Researcher: The target is a SirA family protein from Actinomycetota, and the site is a mostly helical surface with an adjoining loop.

Its sequence is: MTDNVLTVDCSGLSCPEPALAAKKALTSTKSGIVEVLVDSTTSRDNVLRAGKRACWAGEALERDEGGFRVVFRK

The starting minibinder is: SAARRRRRREFLNLLPDVLADEIEDTVESEAQARRLTDYYIAWAIRSKAPNDPDFQREITRRLRRAGREAWARKRARAQ

How do they meet?

Modeller: Every structure and outcome here is a computational estimate, with nothing measured. Residues are the binder's unless I call them the target's. Phe11, Leu15 and Val18 in helix 1, with Tyr39, Tyr40 and Trp43 in helix 2, cover a hydrophobic patch of target Cys15, Pro16, Ala19 and Leu20. Around it, Glu10, Asp21 and Asp25 form salt bridges with target Lys24, Arg53 and Arg49, respectively.

Researcher: What does Asp17Glu/Glu22Leu/Asp25Lys do?

Modeller: It is expected to reduce affinity greatly. Originally, Asp17 touches target Lys23, while Glu22 and Asp25 face target Arg49. The variant cannot be placed reliably, but removing two acids and putting lysine beside arginine plausibly spoils the charge match.

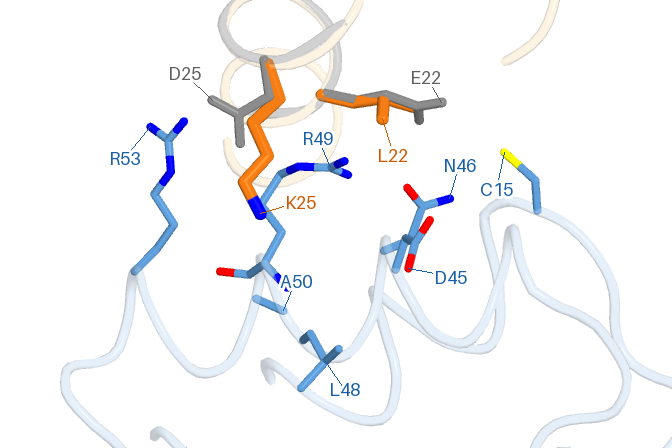
Glu22Leu/Asp25Lys overlaid on the earlier pose near target Asn46, Arg49 and Arg53, with old side chains gray, new ones orange and target residues blue. Dashes in these pictures mark polar contacts in a single prediction; some don't hold up in repeat predictions, and the text doesn't count them.

Researcher: And Glu10Gln/Trp43Tyr?

Modeller: That is predicted to be neutral and is not kept. Gln10 gives up the salt bridge to target Lys24, and Tyr43 retains target Pro16 and Glu17 but misses Leu20. Those lost contacts appear dispensable here.

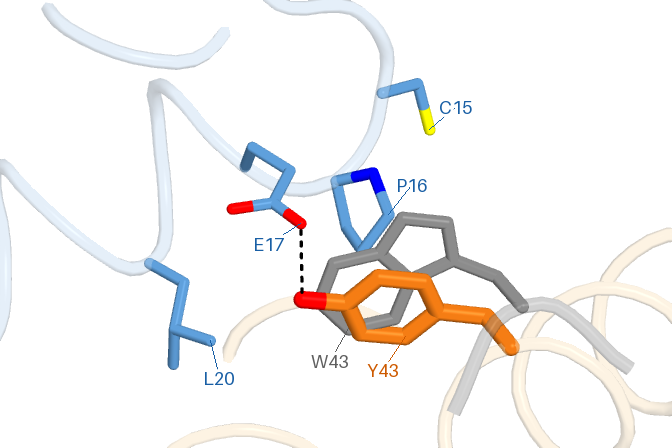
Trp43Tyr beside target Pro16, Glu17 and Leu20.

Researcher: What about Leu14Tyr/Asp17Leu/Tyr39His?

Modeller: This design is a poorer predicted binder. Position 14 loses target Lys24 and position 17 loses target Lys23, although His39 preserves the hydrogen bond to the target's Cys15 backbone. No single substitution can be blamed.

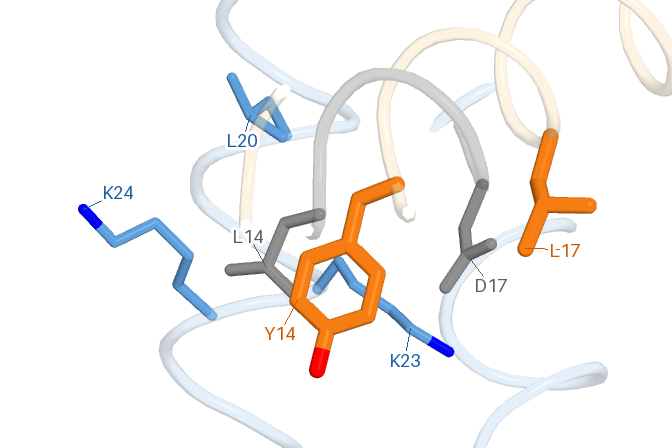
Leu14Tyr/Asp17Leu near target Leu20, Lys23 and Lys24.

Researcher: Glu28Lys, in the loop?

Modeller: Predicted affinity is essentially unchanged, so the starting design stays. Neither side chain holds a contact with the target, which may explain why reversing the charge is tolerated.

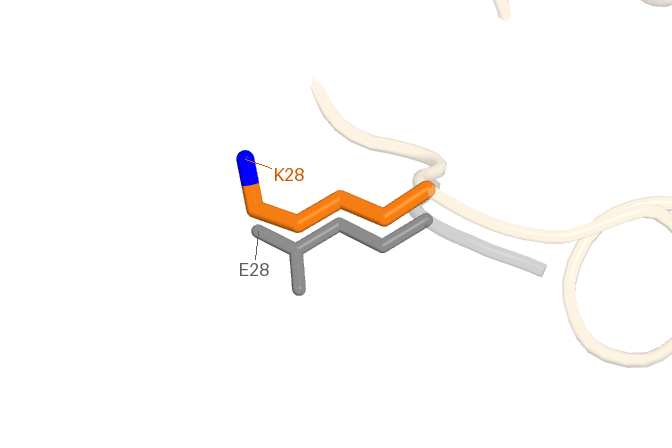
Glu28Lys, with no target residue close enough to draw.

Researcher: How does Val18Tyr/Val27Ala/Ser47Asn fare?

Modeller: It is expected to enhance affinity and becomes the best design so far, the base for what follows. Tyr18 keeps valine's contacts with target Ala19 and Leu20 and also reaches target Lys23; positions 27 and 47 stay off the interface. Elsewhere, Leu14 gains target Leu20, Thr26 meets target Arg49, and Lys48 pairs with target Glu17. In exchange, Phe11 loosens from target Leu20, Leu15 leaves target Pro16, and Tyr39 loses its hydrogen bond. The reach of Tyr18 is a plausible cause, but the three substitutions arrive together.

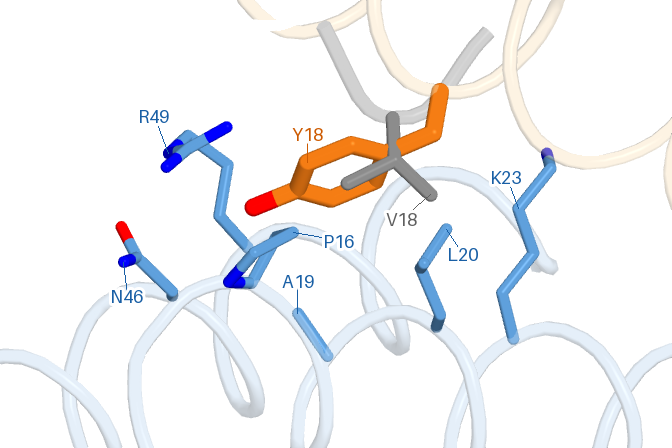
Val18Tyr among target Ala19, Leu20 and Lys23.

Researcher: What happens with Asn13Asp in helix 1?

Modeller: It is computed to be unfavorable. Neither residue steadily contacts the target. Thr26 loses target Arg49, but the local contacts offer no explanation.

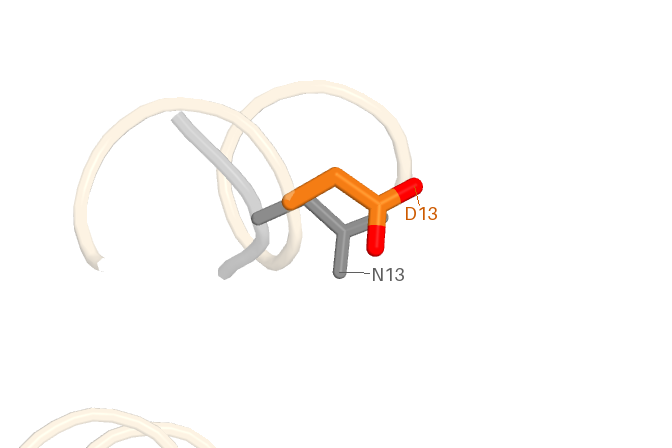
Asn13Asp, with no target residue within drawing range.

Researcher: And Phe11Lys/Leu14Ile?

Modeller: The pair is expected to reduce affinity. Phe11 grazes target Leu20 and Leu14 rests against it, whereas neither replacement does, though Ile14 keeps target Lys23 and Lys24. Poorer cover of that hydrophobic side chain may be the cost.

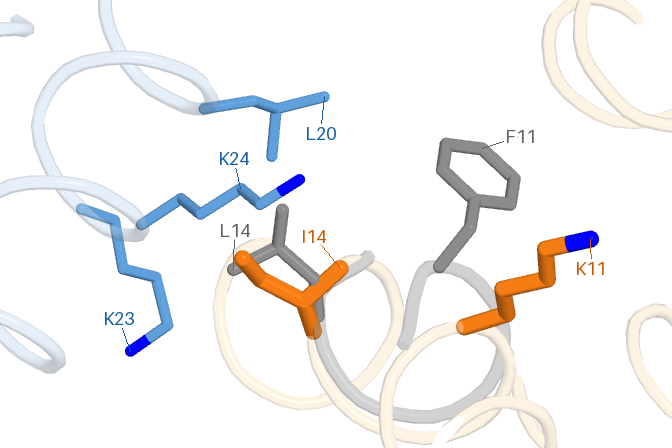
Phe11Lys/Leu14Ile near target Leu20, Lys23 and Lys24.

Researcher: What does Glu22Tyr give?

Modeller: A much poorer predicted binder. Tyrosine lies against target Arg49, which glutamate only brushes, but Thr26 loses that arginine and Tyr18 shifts from target Lys23 to Pro16. An acid probably suits this basic area better than a bulky ring.

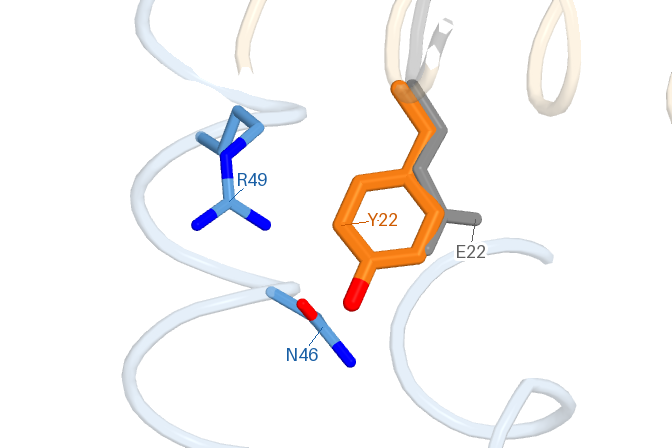
Glu22Tyr beside target Asn46 and Arg49.

Researcher: Leu15Lys/Thr26Ala?

Modeller: It is predicted to be strongly deleterious. Leu15 normally contacts target Leu20, and Thr26 target Arg49; the variant has no dependable bound arrangement. Burying a charge in the hydrophobic patch is a likely problem, though shortening residue 26 may contribute.

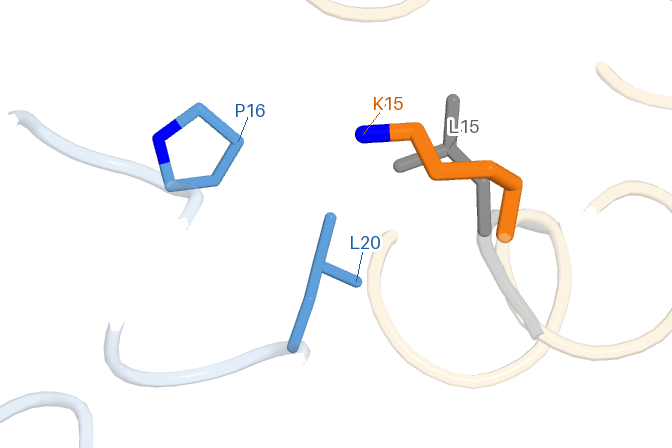
Leu15Lys overlaid on the earlier pose near target Pro16 and Leu20.

Researcher: What about Tyr39Ile in helix 2?

Modeller: That is computed to be highly unfavorable. Tyr39 only skims target Cys15 at this stage, yet with isoleucine the complex cannot be modelled confidently. So light a contact does not explain so large an effect.

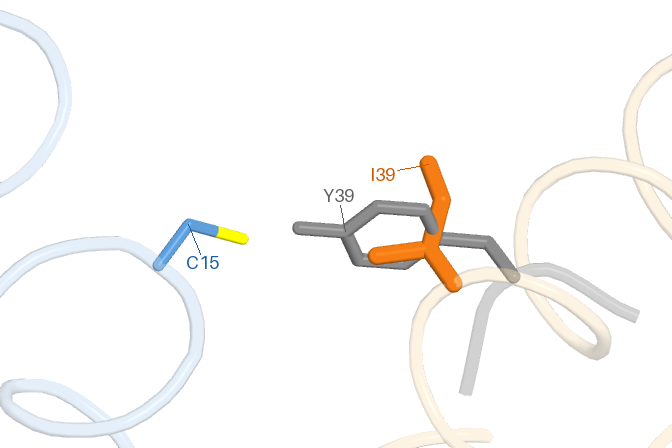
Tyr39Ile beside target Cys15.

Researcher: And Lys48His?

Modeller: It is expected to reduce affinity sharply. The salt bridge to target Glu17 disappears, presumably because histidine is shorter and mostly uncharged. Leu14 and Trp43 also lose target Leu20, and Tyr18 loses target Lys23, suggesting that the bridge helps seat the wider interface.

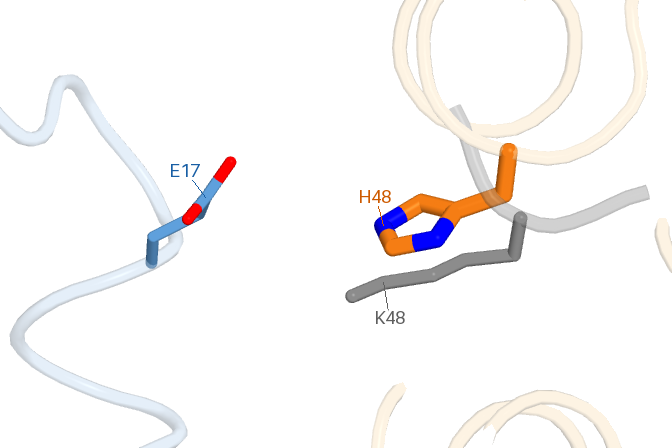
Lys48His near target Glu17.

Researcher: What does Tyr40His do?

Modeller: It is predicted to be beneficial and is carried forward. Either ring sits against target Pro16, but now Glu22 forms a salt bridge with target Arg49, and Tyr39 regains its hydrogen bond to the target's Cys15 backbone. The smaller ring may let both helices settle better.

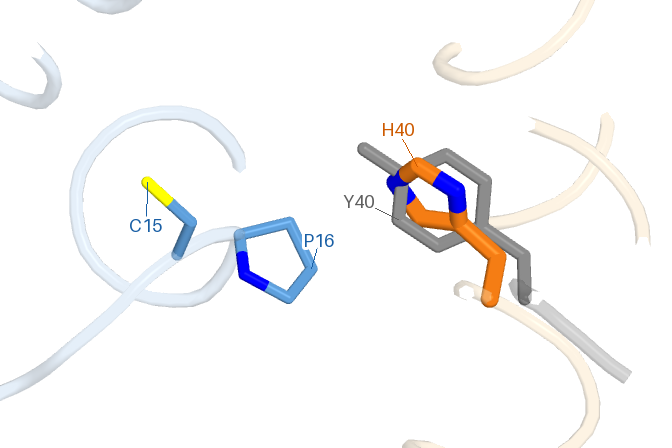
Tyr40His beside target Cys15 and Pro16.

Researcher: How about Phe11Tyr?

Modeller: It is a poorer predicted binder than the His40 design. Tyrosine makes fuller contact with target Leu20 than phenylalanine does, so the contacts do not account for the decline.

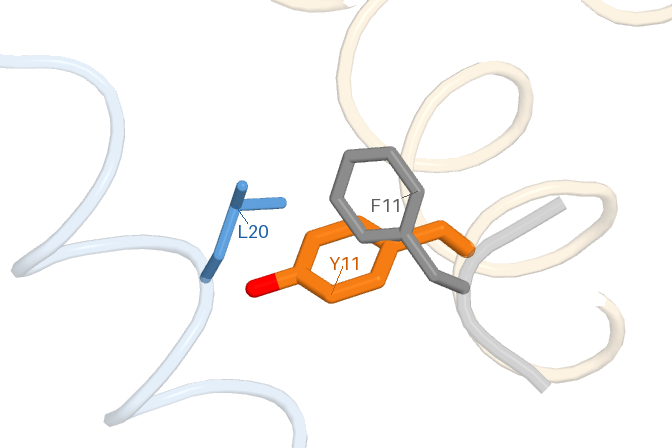
Phe11Tyr beside target Leu20.

Researcher: Leu15Phe?

Modeller: This is computed to be very unfavorable. The ring keeps target Leu20 and adds target Pro16, which Tyr18 also gains. More contact need not mean better fit: phenylalanine may be too bulky here.

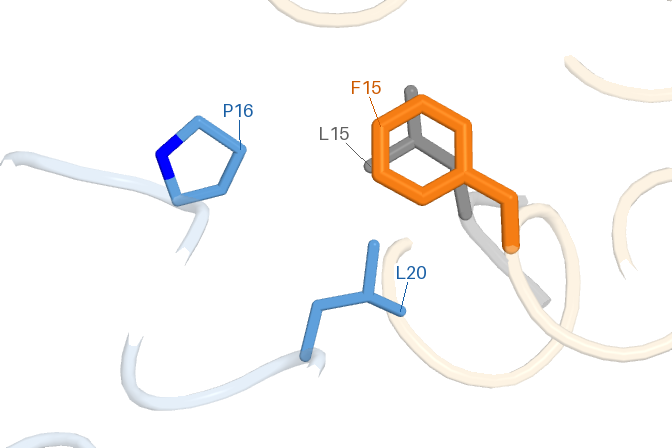
Leu15Phe against target Pro16 and Leu20.

Researcher: What happens with Asp25Thr?

Modeller: It is expected to reduce affinity substantially. In the best design so far, Asp25 lies against target Arg49 and pairs with target Arg53. Threonine keeps only the former contact, which points to the charge as important. Asp21 and Tyr18 also lose their interactions with target Lys23, and Leu15 slides from target Leu20 to Pro16.

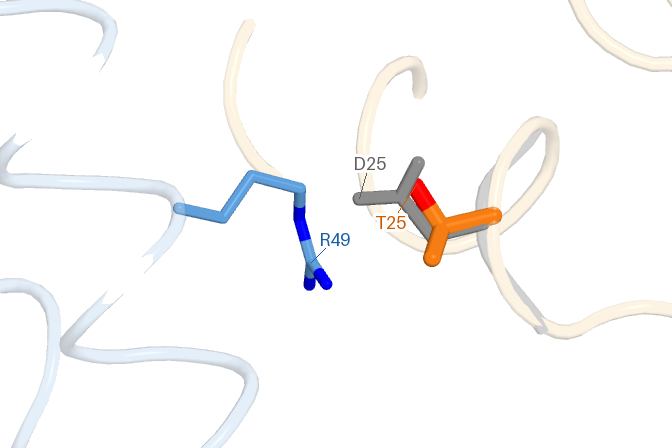
Asp25Thr near target Arg49, with the old binder overlaid on the new pose.

Researcher: And Glu22Asp/Asp25Tyr?

Modeller: It is predicted to be strongly deleterious. Both positions lose their salt bridges to the target's arginines, probably because Asp22 is too short and Tyr25 is uncharged. Tyr18 gains a hydrogen bond to target Asn46, but it, Leu14 and Leu15 all leave target Leu20.

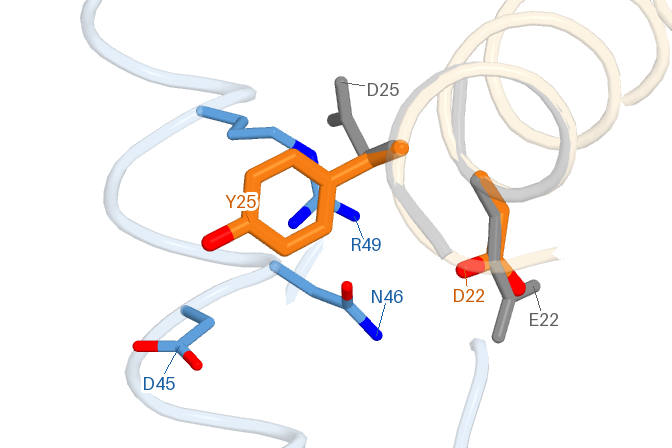
Glu22Asp/Asp25Tyr near target Asp45, Asn46 and Arg49, with the old binder overlaid on the new pose.

Researcher: What about Tyr18Phe/Glu24Gln/Asp25Ala?

Modeller: This is a far poorer predicted binder. Phe18 adds target Ala50 and Arg53, but Gln24 loses a faint contact with that arginine and Ala25 loses the salt bridge to it. Asp21 also stops pairing with target Lys23. The result fits the other Asp25 replacements, though it isolates no substitution.

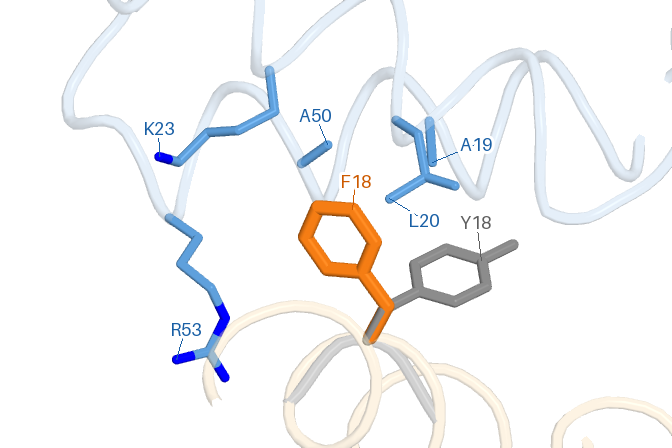
Tyr18Phe among target Ala19, Leu20, Lys23, Ala50 and Arg53, with the old binder overlaid on the new pose.

Researcher: And Thr37Val/Pro50Ala?

Modeller: The pair is computed to be favorable and is kept. Neither position 37, in helix 2, nor position 50, in a loop, steadily touches the target before or after. An effect on the binder's own fold is possible, but the contacts cannot show it.

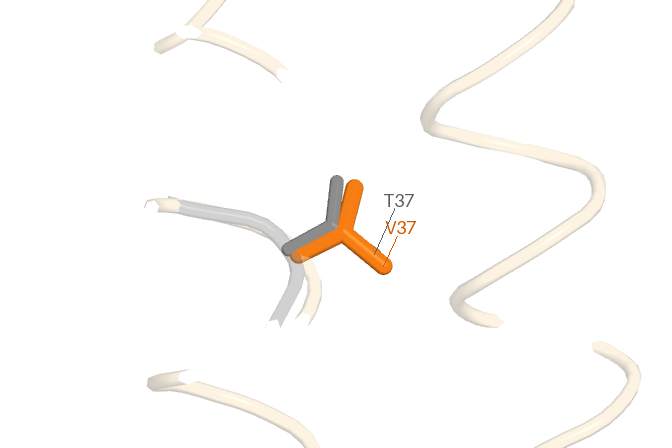
Thr37Val, with no target residue near enough to show.

Researcher: Which design is best overall?

Modeller: That one, a far better predicted binder than the start, with a confidently modelled interface. It carries Val18Tyr/Val27Ala/Thr37Val/Tyr40His/Ser47Asn/Pro50Ala.

Its sequence is: SAARRRRRREFLNLLPDYLADEIEDTAESEAQARRLVDYHIAWAIRNKAANDPDFQREITRRLRRAGREAWARKRARAQ

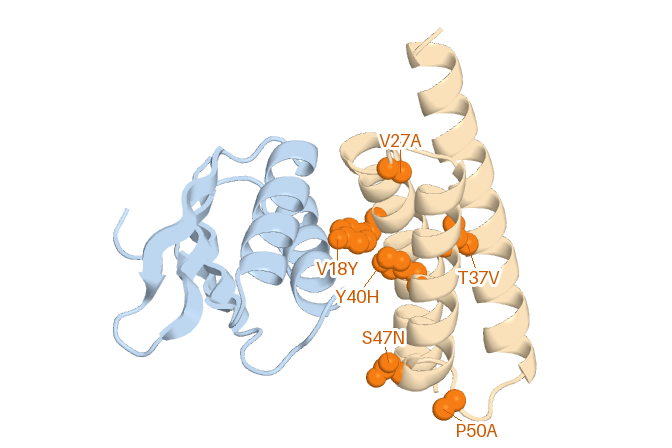
The whole final complex, with the target pale blue, the binder pale orange and side chains that differ from the start as orange spheres.

Researcher: What does this target want from a binder?

Modeller: The predictions favor a closely fitted hydrophobic center with complementary charges around it. Leu14, Leu15, Tyr18 and Trp43 cover target Leu20, with leucine preferred at 15 and tyrosine apparently tolerated at 43. At the target's loop, they favor the compact His40 against target Pro16, and Tyr39 hydrogen bonding to the target's Cys15 backbone.

Around that center, they favor acids at 21, 22 and 25 facing target Lys23, Arg49 and Arg53, and lysine at 48 opposite target Glu17; the Glu10 bridge seems less important. They disfavor removing the charge at 22, 25 or 48, placing lysine or phenylalanine at 15, and putting isoleucine at 39 or tyrosine at 11, even where the new side chain touches more of the target.